# Side-chain replacements in a nanobody directed at a Tsi6 domain-containing protein

The target is a bacterial Tsi6 domain-containing protein: MSQEDIKIAICKRALATFLTKKNVVEPQIQESIVNQLNFLISYFQGLNSDREKLFELTFGHFATREIDPSEEEIISALKSAFYVASQTRNGLKLDLKVLGIDT

The starting nanobody, numbered sequentially and not by an antibody scheme, is: QWQLVESGGGLVQAGGSLRLSCTASGFLISRNILGWYRQTAGNEREWVAFITDEGFSKYADSVKGRFTISRDNAKNTVYLQMNSLKPEDTAVYYCAAFPVGPHPFPIYWGQGTPVTVSS

A model of the two together, with the target as the first chain:
């Protein structure tokens, strides 16, 4: 599995996990998170090359602060996707131990 | 033009099994994350399971080990195999398709198929 395949999978699973519960955030924030995760999926698939959008992502810090801390699985999934985006925009490879992935 | 149609619901005794199907028309499920949800009267819609386009699946704790989600992209269909059914599984079951890729679309919902589990 390539680094890019791992990035795509993490973002898809974060999107699916986020959508398992309604009303974890306000509707406008939900739409924003969905759009940002879909941007990341498209970016790693090579279908969107807008690198500047990697620096405009808000879902990691602010969006997760809007989520009840008891929603640990959703928060963890969103944090993993944001880690992937952050490493990518800084030109760094993923540390699979940070993501909890054993090879 | 685009729709999801559920089938396979009905009345079943506790301990029994049902297989739900959900077929898409007007779009291909191959680029979608697919989910099953359920709703009882007076309550919010509850997530049951999802399956990604690469085949990774996950389940709500209340159905883990009893339900299985699967997809058949050639038939444009997602399934929910429900075993060891309990009265608390009684609900209207909805499938949903979540677009992935460069053009995020609205979440698509089916009309629902009722499932009643009698004791």
């Amino acid at each position: 599995m390539s680094q890019e395949d791992i990035k795509i999978a993490i973002c898809k699973r974060a999107l699916a996990t986020f959508l398992t519960k309604k009303n974890v955030v306000e509707p406008q924030i939900q739409e924003s998170i969905v759009n940002q995760l879909n941007f990341l999926i498209s970016y790693f698939q090579g279908l969107n090359s807008d690198r500047e959008k990697l620096f405009e992502l808000t879902f990691g810090h602010f969006a997760t602060r809007e989520i009840d801390p008891s929603e640990e699985e959703i928060i963890s999934a969103l944090k993993s996707a944001f880690y992937v985006a952050s490493q990518t925009r800084n030109g760094l490879k993923l540390d699979l131990k940070v993501l909890g992935i054993d090879t | 033009q685009w729709q999801l149609v559920e089938s396979g619901g009905g009345l079943v005794q506790a301990g029994g099994s049902l297989r739900l199907s959900c077929t898409a028309s007007g779009f291909l499920i191959s680029r979608n994350i697919l989910g099953w949800y359920r709703q009882t009267a007076g309550n919010e819609r509850e997530w049951v399971a999802f399956i990604t386009d690469e085949g990774f699946s996950k389940y709500a704790d209340s159905v883990k080990g009893r339900f299985t989600i699967s997809r058949d992209n050639a038939k444009n269909t997602v399934y929910l195999q429900m075993n060891s059914l309990k009265p608390e599984d009684t609900a209207v079951y909805y499938c949903a398709a979540f677009p992935v890729g460069p053009h995020p679309f609205p979440i698509y919902w089916g009309q629902g198929t009722p499932v009643t589990v009698s004791s």

All structures and outcomes described here are computed predictions, and none has been measured.

## F98L/G101V

Mutant F98L/G101V has lower predicted affinity than the starting design, which remains the template. In the binder's CDR3, Phe98 rests against target Leu19, while the Gly101 backbone hydrogen-bonds to target Asn38 and Ser42. The mutant cannot be placed reliably on the target. Leucine may cover less surface, or valine may restrict the loop, but the two effects cannot be separated.

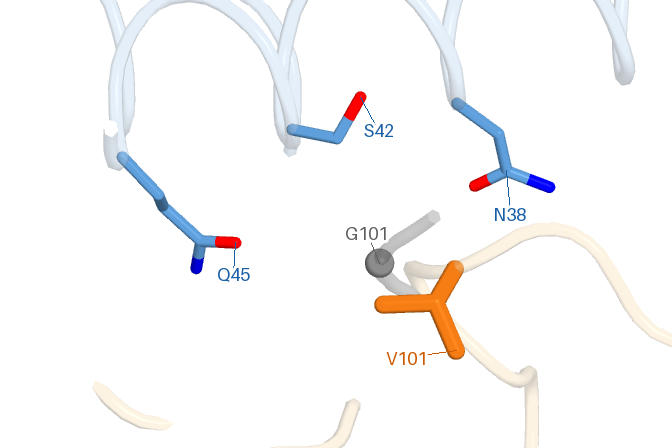
G101V beside target Asn38, Ser42 and Gln45, with the old side chain in gray, the new one in orange and target residues in blue. Each close-up shows one of several predicted models, with close polar atoms joined by dashes; the text goes by what most predictions agree on, which may be fewer bonds.

## T52V

Bearing T52V, the binder is predicted to bind more strongly. Thr52 in CDR2 makes no consistent target contact, whereas valine lies against target Lys12 and Arg13. Exchanging a hydroxyl for a methyl group plausibly suits the hydrocarbon stems of these basic residues.

The binder also shifts. Its Asp53 leaves target Lys12 for a salt bridge with Arg13, its Glu44 pairs with target Lys22, and its Phe50 reaches target Leu19, whose backbone loses a hydrogen bond from binder Tyr37. This mutant becomes the template.

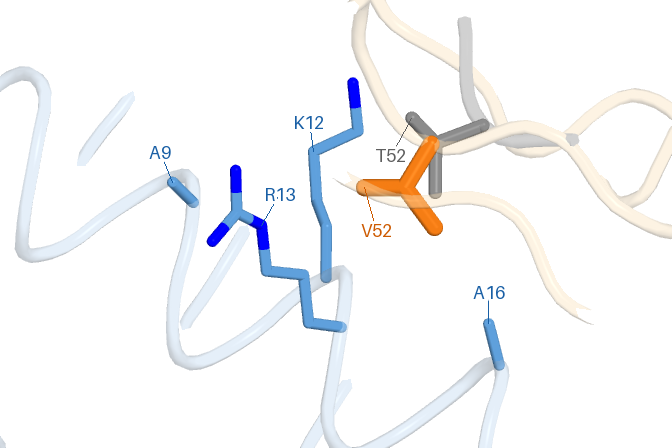
T52V with target Ala9, Lys12, Arg13 and Ala16.

## F50Q

In silico, F50Q should lower affinity sharply. The CDR2 phenylalanine covers Ala16, Leu19 and Thr20 on a target helix, and with glutamine no dependable binding mode emerges. A flexible, polar amide is probably a poor substitute for an aromatic ring on this largely nonpolar patch. The template keeps Phe50.

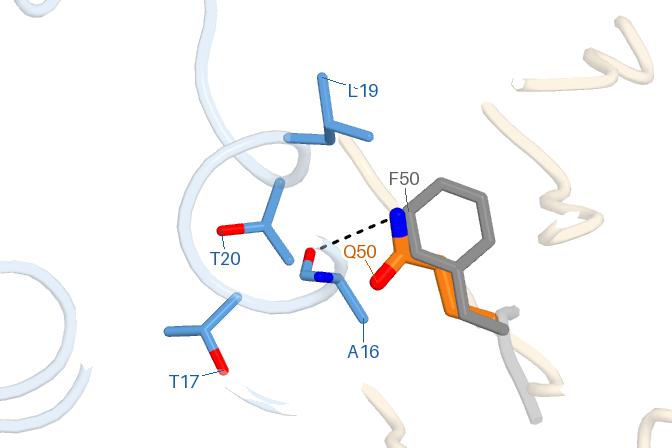
F50Q with target Ala16, Thr17, Leu19 and Thr20.

## S30D/K58S

Evaluated computationally, S30D/K58S hurts binding severely and is set aside. In the template, the backbone of CDR1 Ser30 hydrogen-bonds to target Lys12, and CDR2 Lys58 leans on target Thr20 while forming a salt bridge with target Glu73. The mutant's placement is uncertain. A short, neutral serine cannot sustain that ion pair, although the new aspartate may also contribute to the loss.

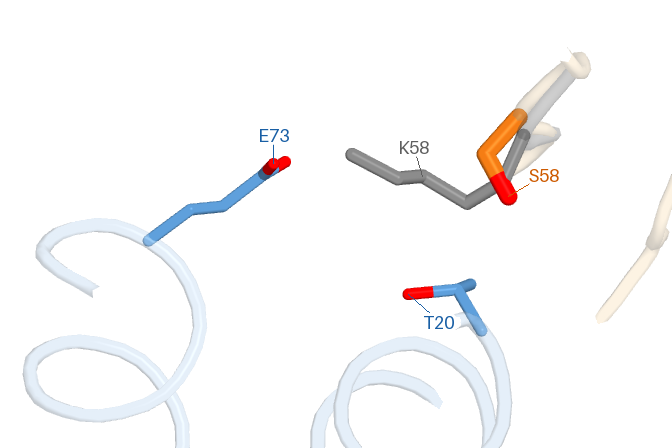
K58S laid onto the template's pose, with target Thr20 and Glu73.

## D53T

Predicted binding after D53T is far worse than that of the template. Asp53 in CDR2 pairs with target Arg13, and the threonine mutant finds no well-defined position on the target. Removal of the negative charge facing the arginine is the simplest explanation. Aspartate is retained.

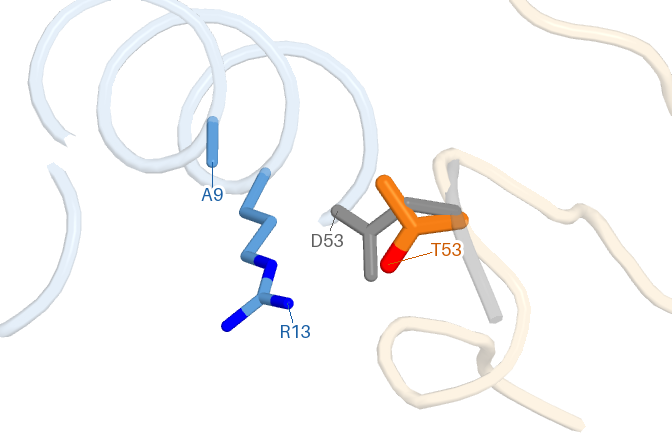
D53T superimposed on the template's pose, with target Ala9 and Arg13.

## F56P

Engineered into the template, F56P greatly loosens modelled binding and is not kept. The ring of Phe56 in CDR2 lies against target Arg13, an arrangement that generally suits arginine's flat, charged end. With proline, the complex is no longer reliably predicted. Loss of the aromatic face, distortion of the backbone or both could be responsible.

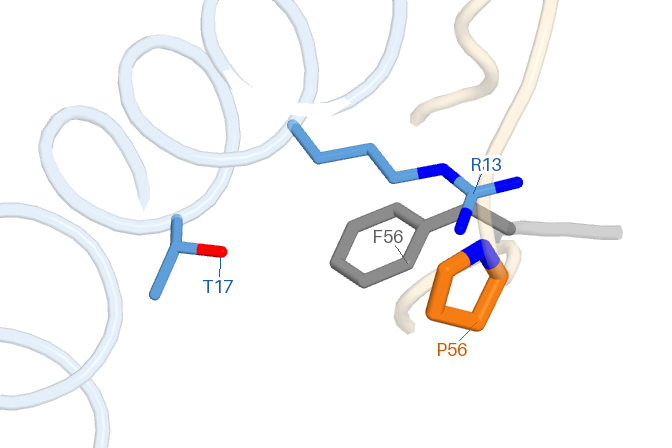
F56P laid onto the template's pose, with target Arg13 and Thr17.

## R31S

Mutant R31S is similar to the template in predicted affinity. Arg31 in CDR1 hydrogen-bonds through its backbone to target Gln45, whereas Ser31 makes a backbone bond to target Lys12. Since both contacts use the main chain, the long arginine side chain appears to add little. The template is unchanged.

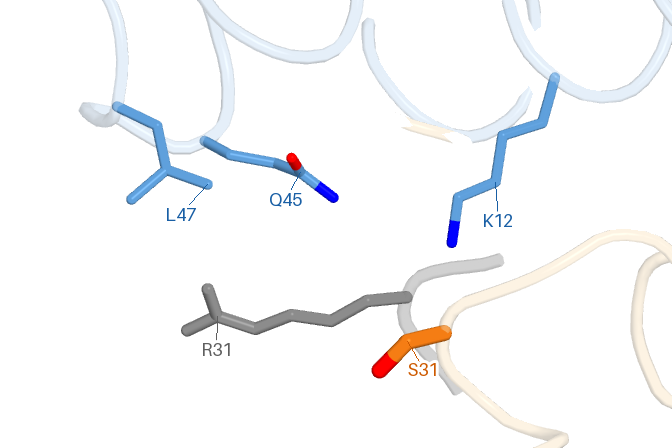
R31S with target Lys12, Gln45 and Leu47.

## G55Q

With G55Q, the binder is expected to hold the target more strongly. Glycine and glutamine at this CDR2 position both only graze target Arg13, so the local contacts do not explain the gain. Relative to the template, binder Gly101 gains a backbone hydrogen bond to target Asn38, which may indicate an indirect effect on CDR3. G55Q joins T52V in the template.

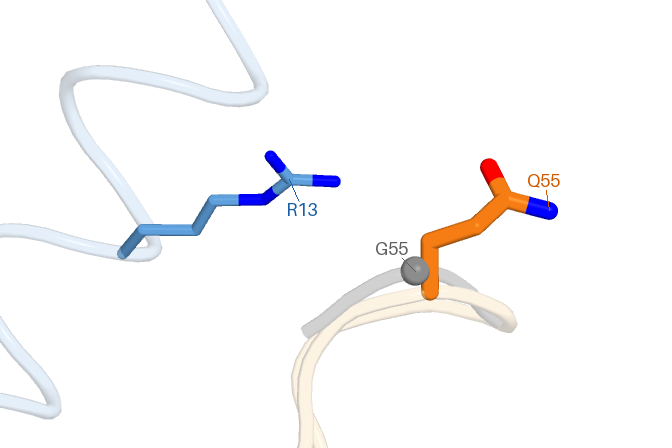
G55Q beside target Arg13.

## V100P

According to the prediction, V100P should leave affinity about where it is. Val100 in CDR3 sits against target Ile41 and Ser42; proline keeps the Ser42 contact and exchanges Ile41 for Leu47 in a target loop. One compact nonpolar residue seems to serve about as well as the other, and valine stays in the template.

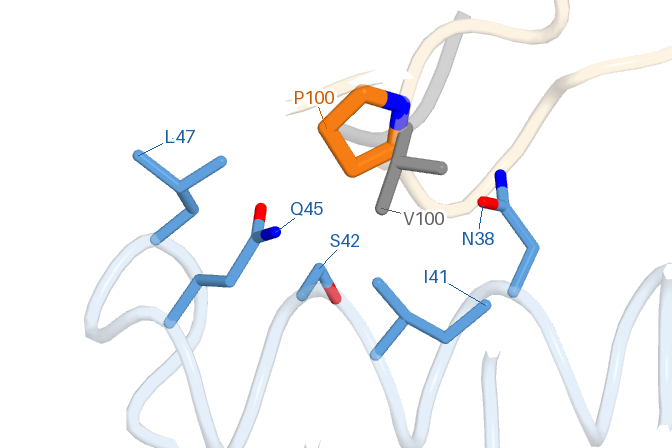
V100P with target Asn38, Ile41, Ser42, Gln45 and Leu47.

## R31Y/P99A

When modelled, R31Y/P99A helps binding. Binder Tyr31 preserves the backbone hydrogen bond to target Gln45 and also packs against that residue. In CDR3, Ala99 only brushes target Asn38, as proline does, but binder Phe105 gains a contact with Asn38.

The tyrosine ring may supply a surface that neither arginine nor serine offers, and removing proline may let CDR3 settle differently. Neither replacement is tested alone, so the credit belongs to the pair, and both enter the template.

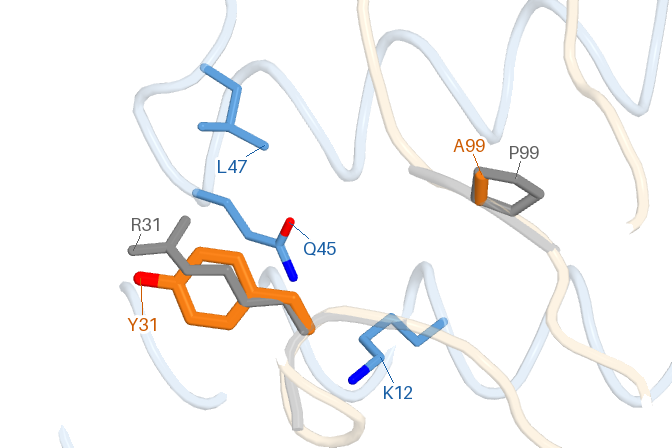
R31Y/P99A with target Lys12, Gln45 and Leu47.

## Y31G/I33E

After Y31G/I33E, computed binding is much poorer than that of the template, which is retained. In CDR1, Tyr31 engages target Gln45, and Ile33 nestles against target Lys12, Leu15 and Ala16. The mutant yields no trustworthy arrangement. Glutamate would bring a charge onto a mostly nonpolar surface, while glycine removes the ring and adds flexibility; either could be costly.

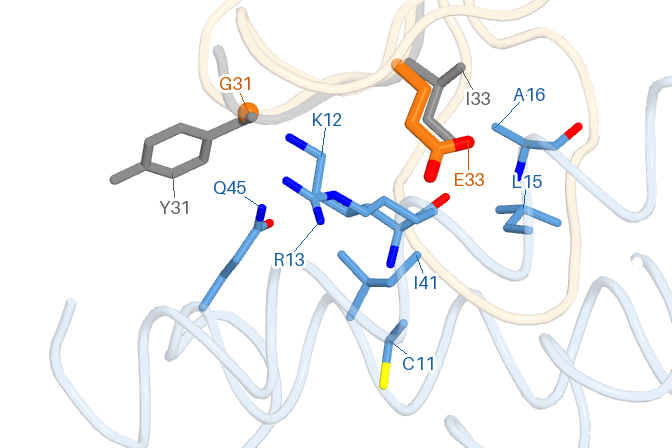
Y31G/I33E laid onto the template's pose, with target residues including Lys12, Leu15, Ala16 and Gln45.

## I33F/F56E

Introduced into the template, I33F/F56E is predicted to weaken binding drastically and is discarded. The replacements affect the contacts of binder Ile33 with target Lys12, Leu15 and Ala16, and of binder Phe56 with target Arg13, and the mutant's orientation is unresolved. Phenylalanine may be too bulky at position 33, but this pair cannot distinguish crowding there from loss of the ring at position 56.

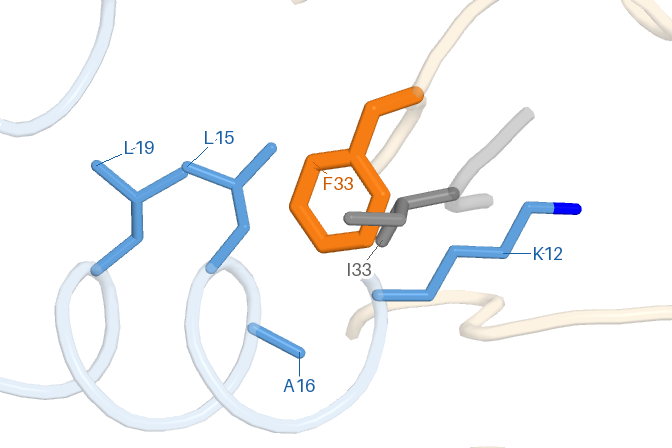
I33F with target Lys12, Leu15, Ala16 and Leu19.

## F56E

The single mutant F56E has far lower predicted affinity than the template, which keeps Phe56. Glutamate could in principle pair with target Arg13, yet no convincing complex results. As with proline, the loss suggests that the aromatic contact matters. This replacement suffices for a large drop, leaving the effect of I33F itself unknown.

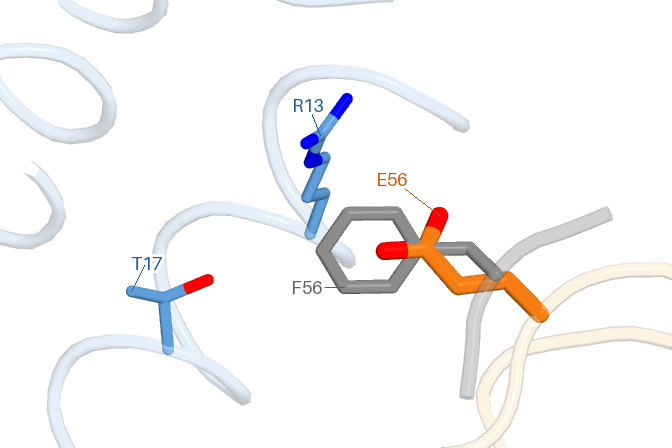
F56E with target Arg13 and Thr17.

## V52T/F105L

Carrying V52T/F105L, the binder is expected to bind much less strongly, and the template stands. Binder Val52 touches target Lys12 and Arg13, whereas threonine keeps only Lys12. In CDR3, Phe105 spans target Leu15, Val34 and Asn38, but the smaller leucine makes no lasting contact. Reversing the favorable T52V probably accounts for some of the loss, though the share due to each replacement is unknown.

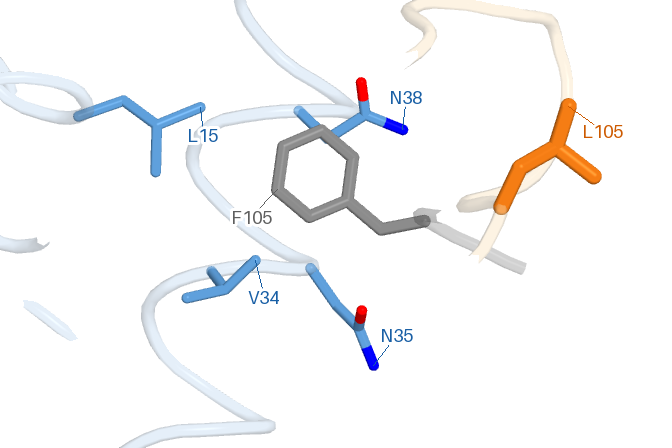
F105L with target Leu15, Val34, Asn35 and Asn38.

## D53R

In silico, D53R should reduce affinity steeply, and it is not adopted. The binder's salt bridge to target Arg13 would give way to two neighboring positive charges, and the mutant has no reliable docking position. Repulsion may contribute, but neutral threonine also fares badly, which points to the missing carboxylate as the common cause.

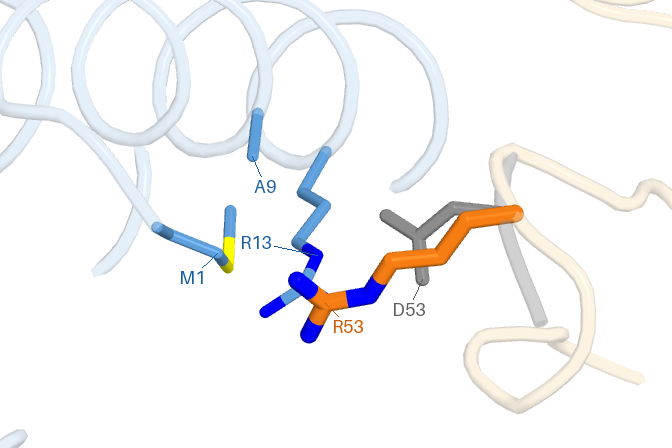
D53R superimposed on the template's pose, with target Met1, Ala9 and Arg13.

## F56N

Assessed by prediction, F56N badly hurts binding, so the template is kept. A small polar amide replaces the binder ring that rests on target Arg13, and the binding geometry becomes uncertain. Proline, glutamate and asparagine all give large losses despite their different chemistry, suggesting that the missing aromatic surface matters more than any property they introduce.

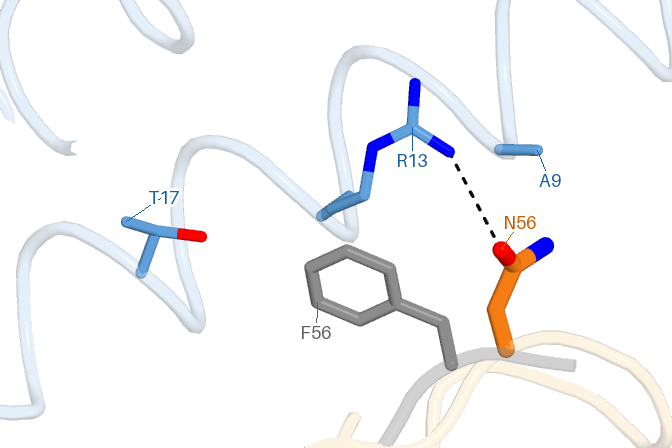
F56N with target Ala9, Arg13 and Thr17.

## The resulting design and its interface

The best design carries R31Y/T52V/G55Q/P99A, has a confidently modelled interface and is predicted to bind far better than the starting nanobody. Its sequence is: QWQLVESGGGLVQAGGSLRLSCTASGFLISYNILGWYRQTAGNEREWVAFIVDEQFSKYADSVKGRFTISRDNAKNTVYLQMNSLKPEDTAVYYCAAFAVGPHPFPIYWGQGTPVTVSS

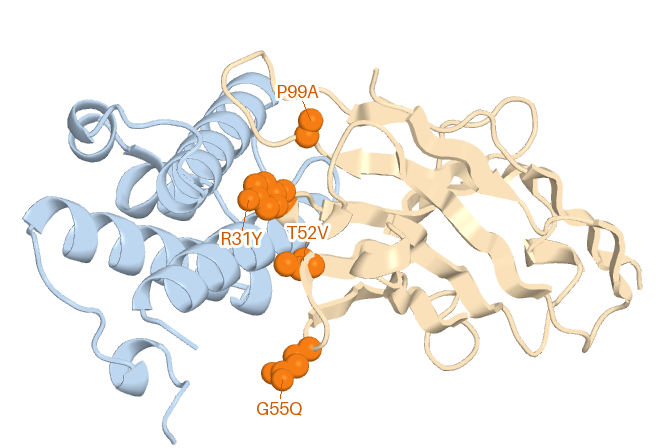
The whole final complex, with the target in pale blue, the binder in pale orange and side chains that differ from the start as orange spheres.

The predictions favor a binder that covers the target helix from Lys12 to Thr20 with nonpolar side chains and answers its Arg13 with a negative charge. Single replacements give the clearest support to four CDR2 residues: aromatic Phe50 over target Ala16, Leu19 and Thr20; small, nonpolar Val52 against target Lys12 and Arg13; and acidic Asp53 and aromatic Phe56, both engaging that arginine. Glutamine is also favored over glycine at binder position 55, for reasons that remain unclear.

Paired replacements give less direct support to the binder's aliphatic Ile33, its aromatic Tyr31, Phe98 and Phe105, its small Ala99 and Gly101, and its basic Lys58 opposite target Glu73. Binder positions 31 and 100 tolerate some variation. The predictions argue against replacing the rings at binder positions 50 and 56 with polar residues, placing proline at 56, removing or reversing the charge at 53 and, more tentatively, introducing charge at 33.